Minibinder design against Arabidopsis defensin-like protein 41

Target sequence: MTQGKRKHPCDLKNPSKRAPPATCNKPNGAILCGDFCLHEGYNIGKCVMRRTGKACICSQCEGW

Starting binder sequence: DLPLMQIAFSQPMSRKNARRLERILNRELRRHVGSDVSARVSRDKDGSFAVTVRRSKSDISKKEKRRLLSRVMKILHKLNKVIQRLIAESANQ

A model of the two together, with the target as the first chain:
Amino acid sequence: MTQGKRKHPCDLKNPSKRAPPATCNKPNGAILCGDFCLHEGYNIGKCVMRRTGKACICSQCEGW
Amino acid sequence: DLPLMQIAFSQPMSRKNARRLERILNRELRRHVGSDVSARVSRDKDGSFAVTVRRSKSDISKKEKRRLLSRVMKILHKLNKVIQRLIAESANQ
């Protein structure tokens, strides 16, 4: 499995499988999202606004 | 190189408060984790910010990495009130 130099797998398409739907709405949502993503084997967590509300997105890149 | 972890916040953080948070984070990391781990607080163009934690030595076992990340997360949870205060100050400026 390749971690590409120009196209990193740090893709906003990796929604957390474990984070409850309302996680990112909490005051500590970014920290909670990060925690869930770490337990799922990622090193990056971000709360991203989606049409259905804020989603916890996991990835394995830097650059945010 | 990948960081040990990164958490992106969608809330605002002024340059001044990002520097303050970075100093607070690094003080806590030195005290409770070790001197080989450091934090950066970076700002995006829209004023939002991210916390990135890196380790200076790259060779770490999977078990040691999980233990290290757990300790870092405990610090972040402990500092949540401080982080929210700095966010609120930054939003009012």

All structures and binding outcomes described here are computed predictions, not measurements.

1. The substitution Q6K, in the binder's first strand, leaves computed binding about the same. Like glutamine, lysine forms backbone hydrogen bonds with target N43 and G45 and rests against I44. This strand pairing uses main-chain atoms, which may explain why the side chain can change. The starting design remains the parent, the best design so far.

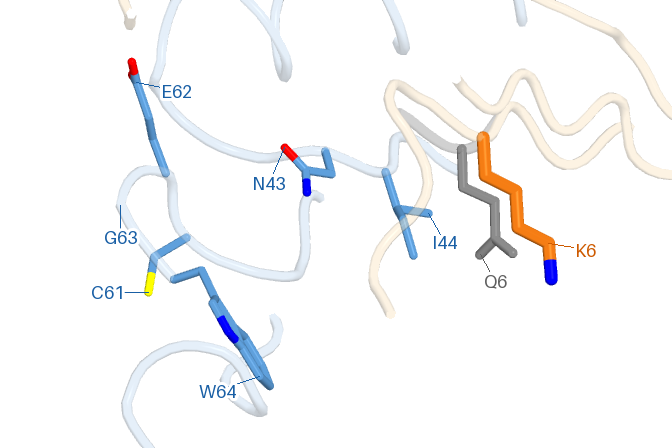
Q6K near target N43, I44 and E62, with the old side chain gray, the new one orange and target residues blue. Here and below, any dashes link polar atoms that lie close in one sampled model; the description keeps to bonds found in a majority of the models.

2. A8I, further along that strand, is predicted to boost binding and becomes the parent. Both residues pair with the backbone of target G45 and touch K46, while binder L76 loses contact with target I31. The contacts do not explain the gain, though isoleucine's larger surface and preference for strands may contribute.

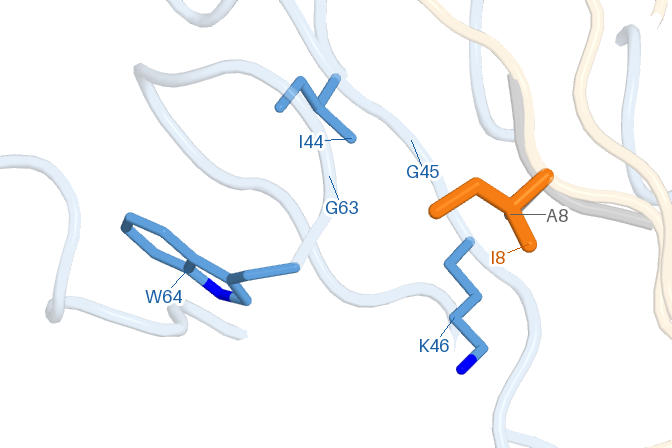
A8I beside target I44, G45 and K46.

3. With M5R in the first strand, computed binding goes down sharply. The parent's methionine lies against L38 on the target helix, and the mutant has no reliably modelled binding arrangement. A charged group is probably a poor match for this nonpolar contact. M5 stays.

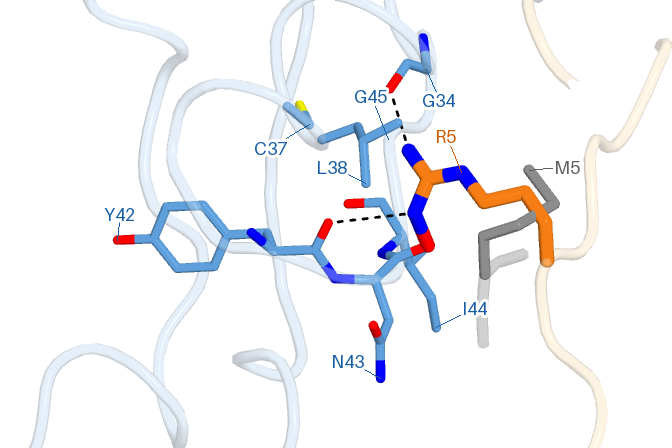
M5R with target G34, L38, Y42 and N43.

4. M73E, in the binder's second helix, is predicted to bind worse. Methionine covers target I31, D35 and L38, whereas glutamate gives up I31 and brings its negative charge close to that of D35. Repulsion and reduced nonpolar packing are both plausible causes, and M73 is retained.

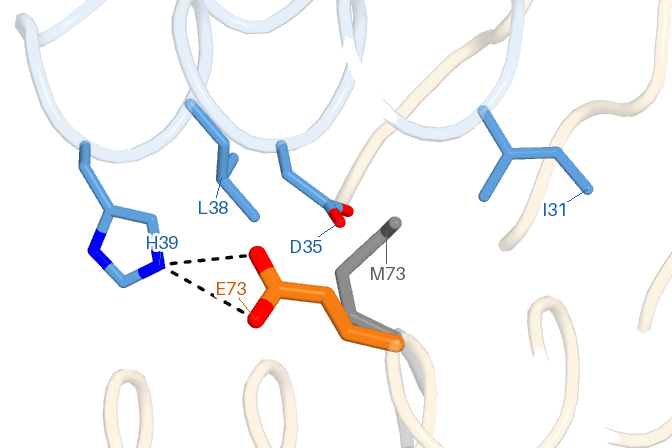
M73E facing target I31, D35, L38 and H39.

5. The first-strand substitution I7Y brings a predicted loss. Isoleucine fits against target A30 and G34; tyrosine contacts I31 and G34 and hydrogen-bonds to D35. However, binder Q6 and I8 both lose their backbone bonds to target G45, suggesting that the bulky ring pries the paired strands apart. The parent keeps I7.

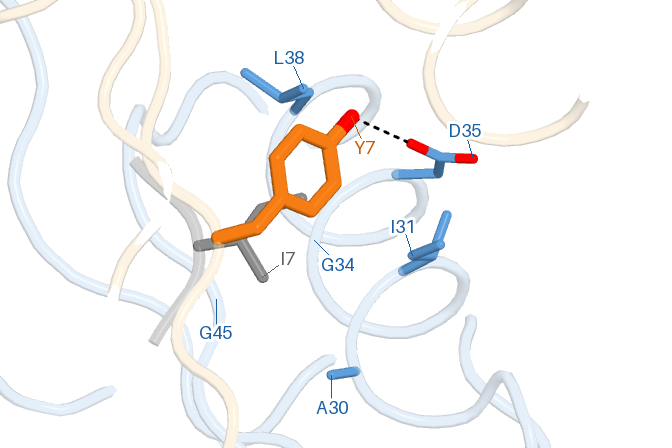
I7Y among target A30, I31, G34, D35 and G45.

6. F9D, also in the first strand, is predicted to destabilize the complex and is set aside. Phenylalanine lies across target A30 and I31, but aspartate reaches only A30. This nonpolar patch of helix appears better served by a broad ring than by a short, charged side chain.

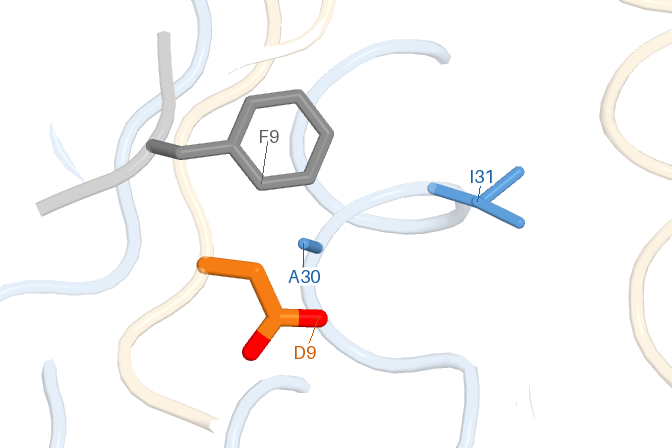
F9D next to target A30 and I31.

7. Q6V makes little difference to computed binding. Valine preserves the pairing with target N43 and G45 and the contact with I44, trading a hydrogen bond to the G63 backbone for packing against W64. Again the main chain seems to matter most here, and the parent is unchanged.

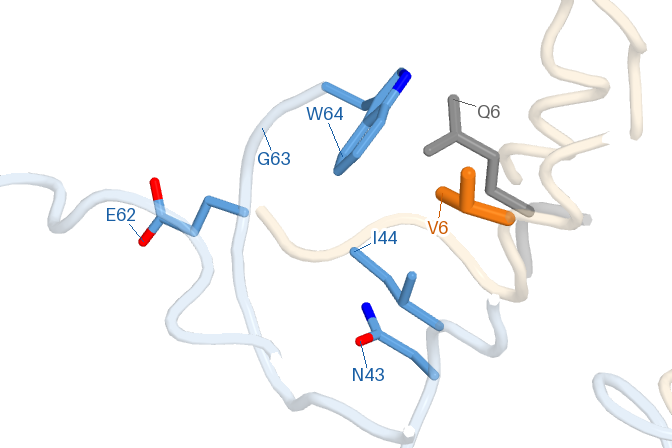
Q6V with target N43, I44, G63 and W64.

8. The double mutant I8V and N80L is predicted to bind worse and is dropped. On the strand, valine keeps isoleucine's contacts with target G45 and K46. On the second helix, leucine keeps asparagine's contact with target N28 but loses I31. A new salt bridge from binder K65 to target E62 evidently does not compensate, and either substitution could be responsible.

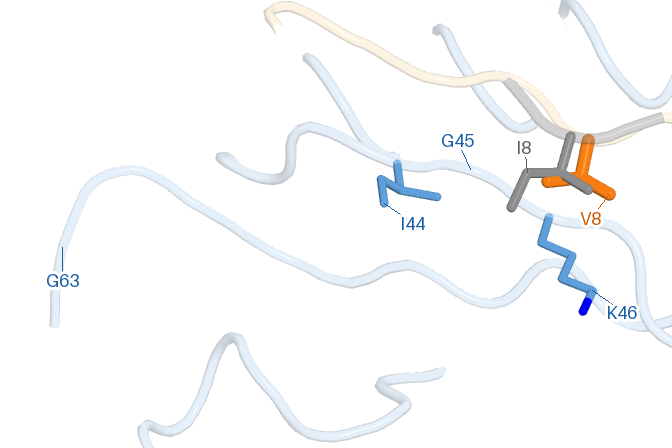
I8V alongside target I44, G45 and K46.

9. Combining P3L with Q6K in the first strand gives a predicted gain, and both enter the parent. Proline's backbone hydrogen bond to target N43 and contact with E62 give way to leucine packing against N43. Binder K6 keeps the strand pairing but lacks glutamine's bond to target G63, while binder K65 gains a salt bridge to target E62. Q6K alone was neutral in an earlier parent, which hints at P3L without isolating it.

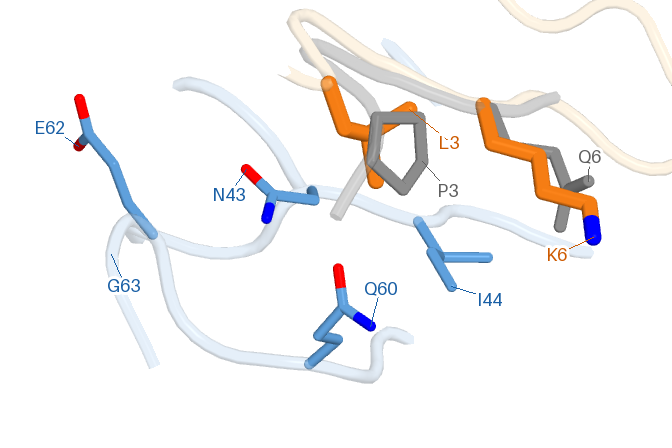
P3L and Q6K near target N43, I44, E62 and G63.

10. Computed binding goes down when H77M and N80L are made together in the second helix. Methionine retains histidine's contacts with target I31 and L32 but cannot replace its hydrogen bond to D35. Binder L80 again lacks the contact with target I31. Both substitutions remove polar groups, and their effects cannot be separated; neither is kept.

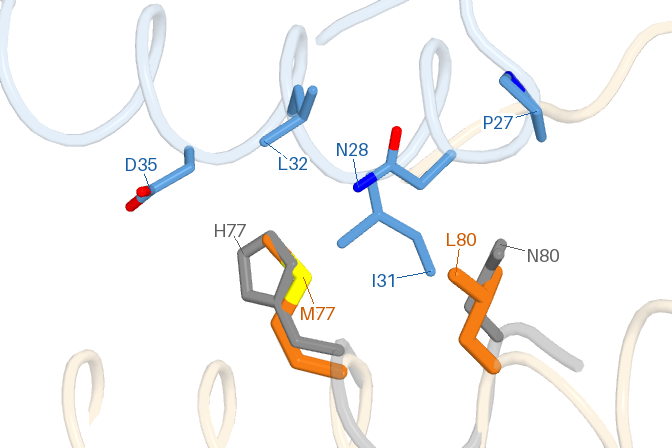
H77M and N80L opposite target N28, I31, L32 and D35.

11. S10D, in the loop after the first strand, is predicted to bind about as well as the parent. Serine's hydrogen bond to the backbone of target C47 is replaced by a salt bridge to target K54. This looks like an even exchange of polar contacts, and S10 stays.

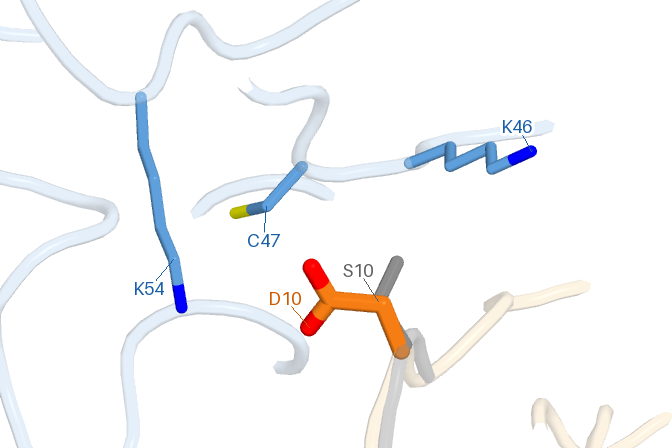
S10D with target K46, C47 and K54.

12. M5Y produces a large predicted loss. Tyrosine still touches target L38, adds contacts with G34 and N43, and hydrogen-bonds to the backbone of G34 and D35. Meanwhile, binder L3, I7 and K65 lose their packing against target N43, G34 and E62, respectively. The rigid ring may make room for itself at its neighbors' expense, so the parent keeps the more flexible methionine.

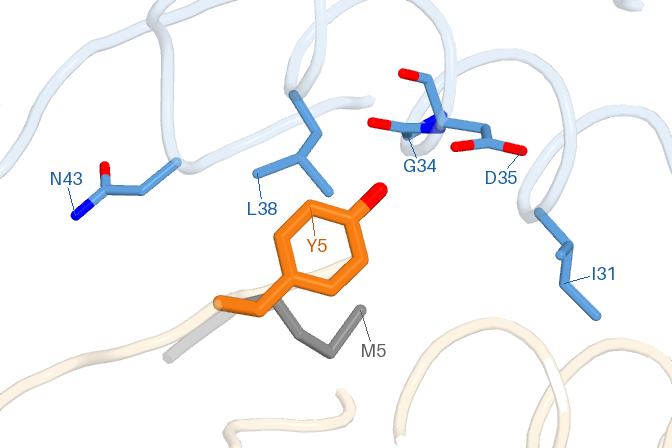
M5Y among target G34, D35, L38 and N43.

13. Together, L3V and H77S are predicted to diminish binding greatly, and both are discarded. Valine only grazes target N43, where leucine had packed. Serine hardly reaches target I31 and loses histidine's contact with L32 and hydrogen bond to D35. Shorter side chains probably leave gaps at both sites, though the share of each is unknown.

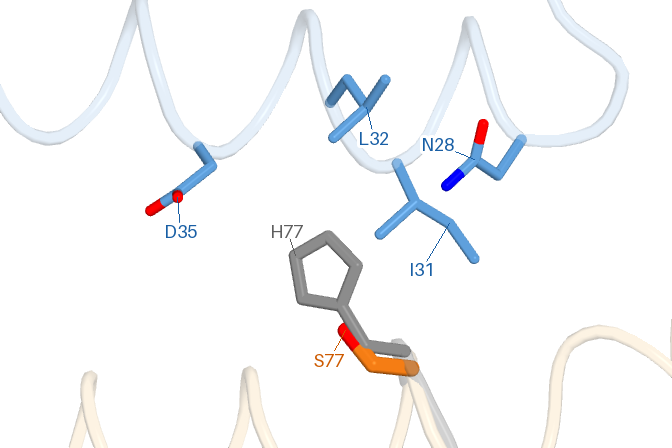
H77S facing target N28, I31, L32 and D35.

14. With I8L, computed binding holds roughly steady. Leucine keeps the backbone bond to target G45 and the contact with K46, although it no longer touches I44, and binder K65 loses its bridge to target E62. Either large aliphatic side chain seems adequate, so branching next to the backbone is not essential. I8 remains.

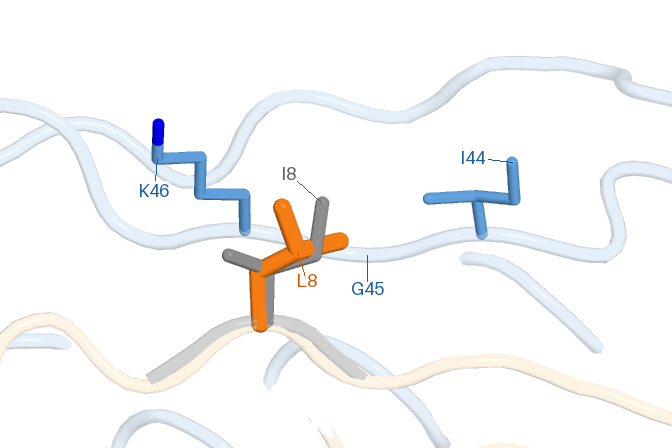
I8L beside target I44, G45 and K46.

15. H77K yields no clear predicted change, and the parent stands. Lysine gives up histidine's packing on target I31 and L32 but replaces the hydrogen bond to D35 with a salt bridge. Alongside the methionine and serine double mutants, this suggests that a polar partner for target D35 is the useful feature here.

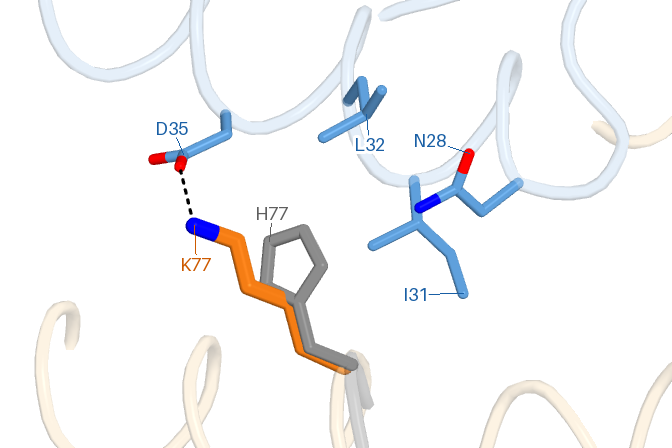
H77K near target I31, L32 and D35.

16. The adjacent substitutions K6N and I7F are predicted to destabilize the complex severely and are not carried forward. In the parent, these positions pair with target N43 and G45 and fit against A30 and G34; the mutant cannot be placed on the target with confidence. Crowding by the ring would echo I7Y, but asparagine's low preference for strands could also contribute.

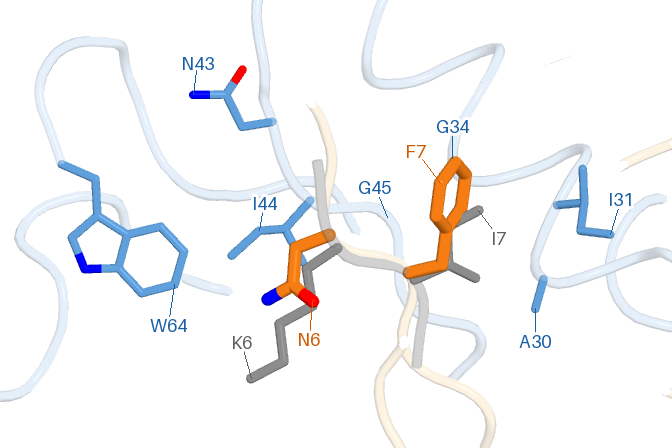
K6N and I7F with target A30, G34, N43, I44 and G45.

17. Computed binding goes up with L69Q in the second helix, making this mutant the parent. Glutamine lies against target L38 as leucine did. Elsewhere, binder R54 forms a salt bridge with target E62, and binder K65 switches from E62 to a hydrogen bond with target N43. The benefit may come indirectly from this rearranged polar network.

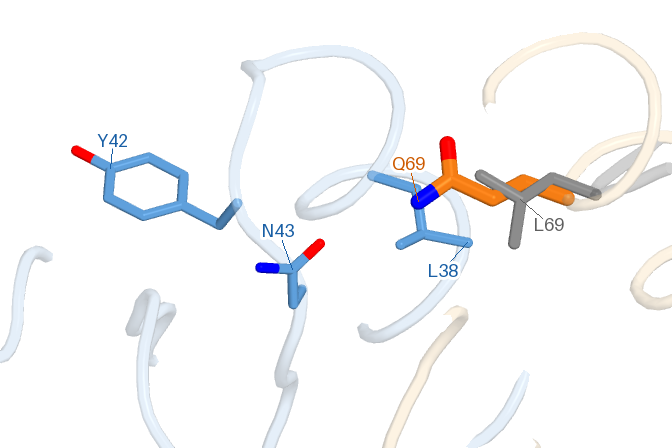
L69Q next to target L38, Y42 and N43.

18. H77R leaves predicted binding essentially level, so H77 stays. Arginine forms a salt bridge with target D35 in place of histidine's hydrogen bond and loses the I31 contact. As with lysine, a positive partner for the target's aspartate appears sufficient but offers no net advantage.

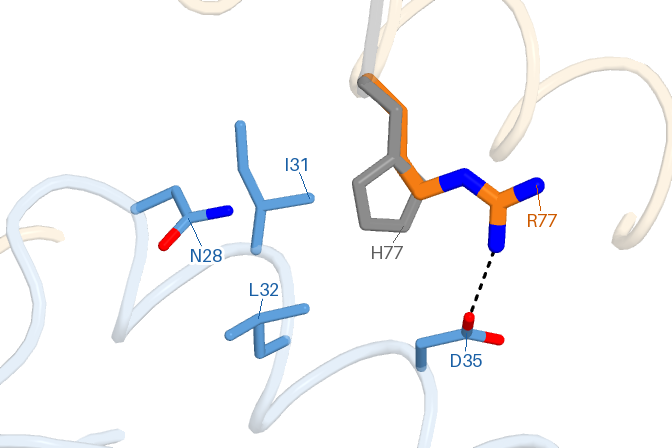
H77R opposite target I31, L32 and D35.

19. S10D, now made in the parent carrying Q69, has little effect on computed binding. It again exchanges the bond to target C47 for a salt bridge to target K54, and binder K6 also gains a bridge to target E62. Such charge pairs may barely repay the cost of displacing water. The parent is retained.

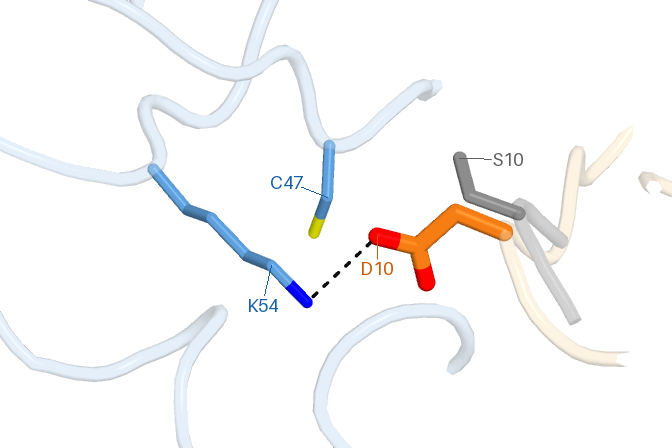
S10D beside target C47 and K54.

The best design is mutant 17, which carries P3L, Q6K, A8I and L69Q. It is predicted to bind far better than the starting design, and its interface is modelled with confidence.

Final binder sequence: DLLLMKIIFSQPMSRKNARRLERILNRELRRHVGSDVSARVSRDKDGSFAVTVRRSKSDISKKEKRRLQSRVMKILHKLNKVIQRLIAESANQ

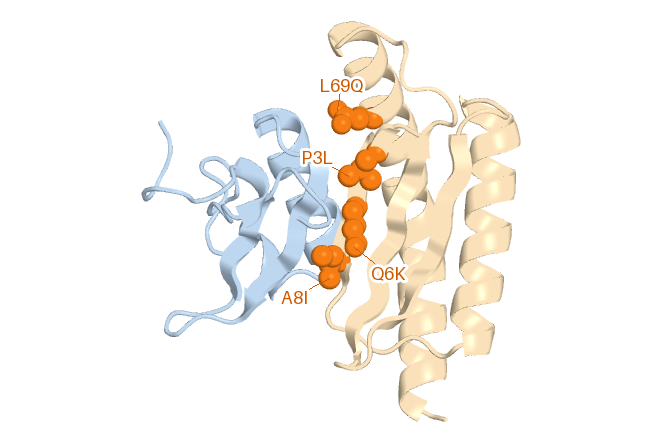
The final complex, with the target pale blue, the binder pale orange and side chains that differ from the start as orange spheres.

The predictions favor a binder that pairs its first strand with target N43 and G45, through positions 6 and 8, while covering the target helix. Binder position 6 accepts glutamine, lysine or valine, and position 8 favors isoleucine or leucine. The nonpolar surface formed by target A30, I31, G34 and L38 suits the binder's flexible M5 and M73, aliphatic I7 and aromatic F9. Binder L3 is favored in combination with K6.

Around that core, the predictions favor histidine, lysine or arginine at binder position 77 to engage target D35, and glutamine over leucine at 69. They disfavor arginine or tyrosine at binder position 5, aromatic rings at 7, and acidic residues at 9 or 73. Shortening positions 3 and 77 or introducing N80L also looks unfavorable, though that evidence comes only from double mutants. Extra salt bridges do not reliably raise computed binding, and new hydrogen bonds appear to be a poor trade when they cost strand pairing or close packing.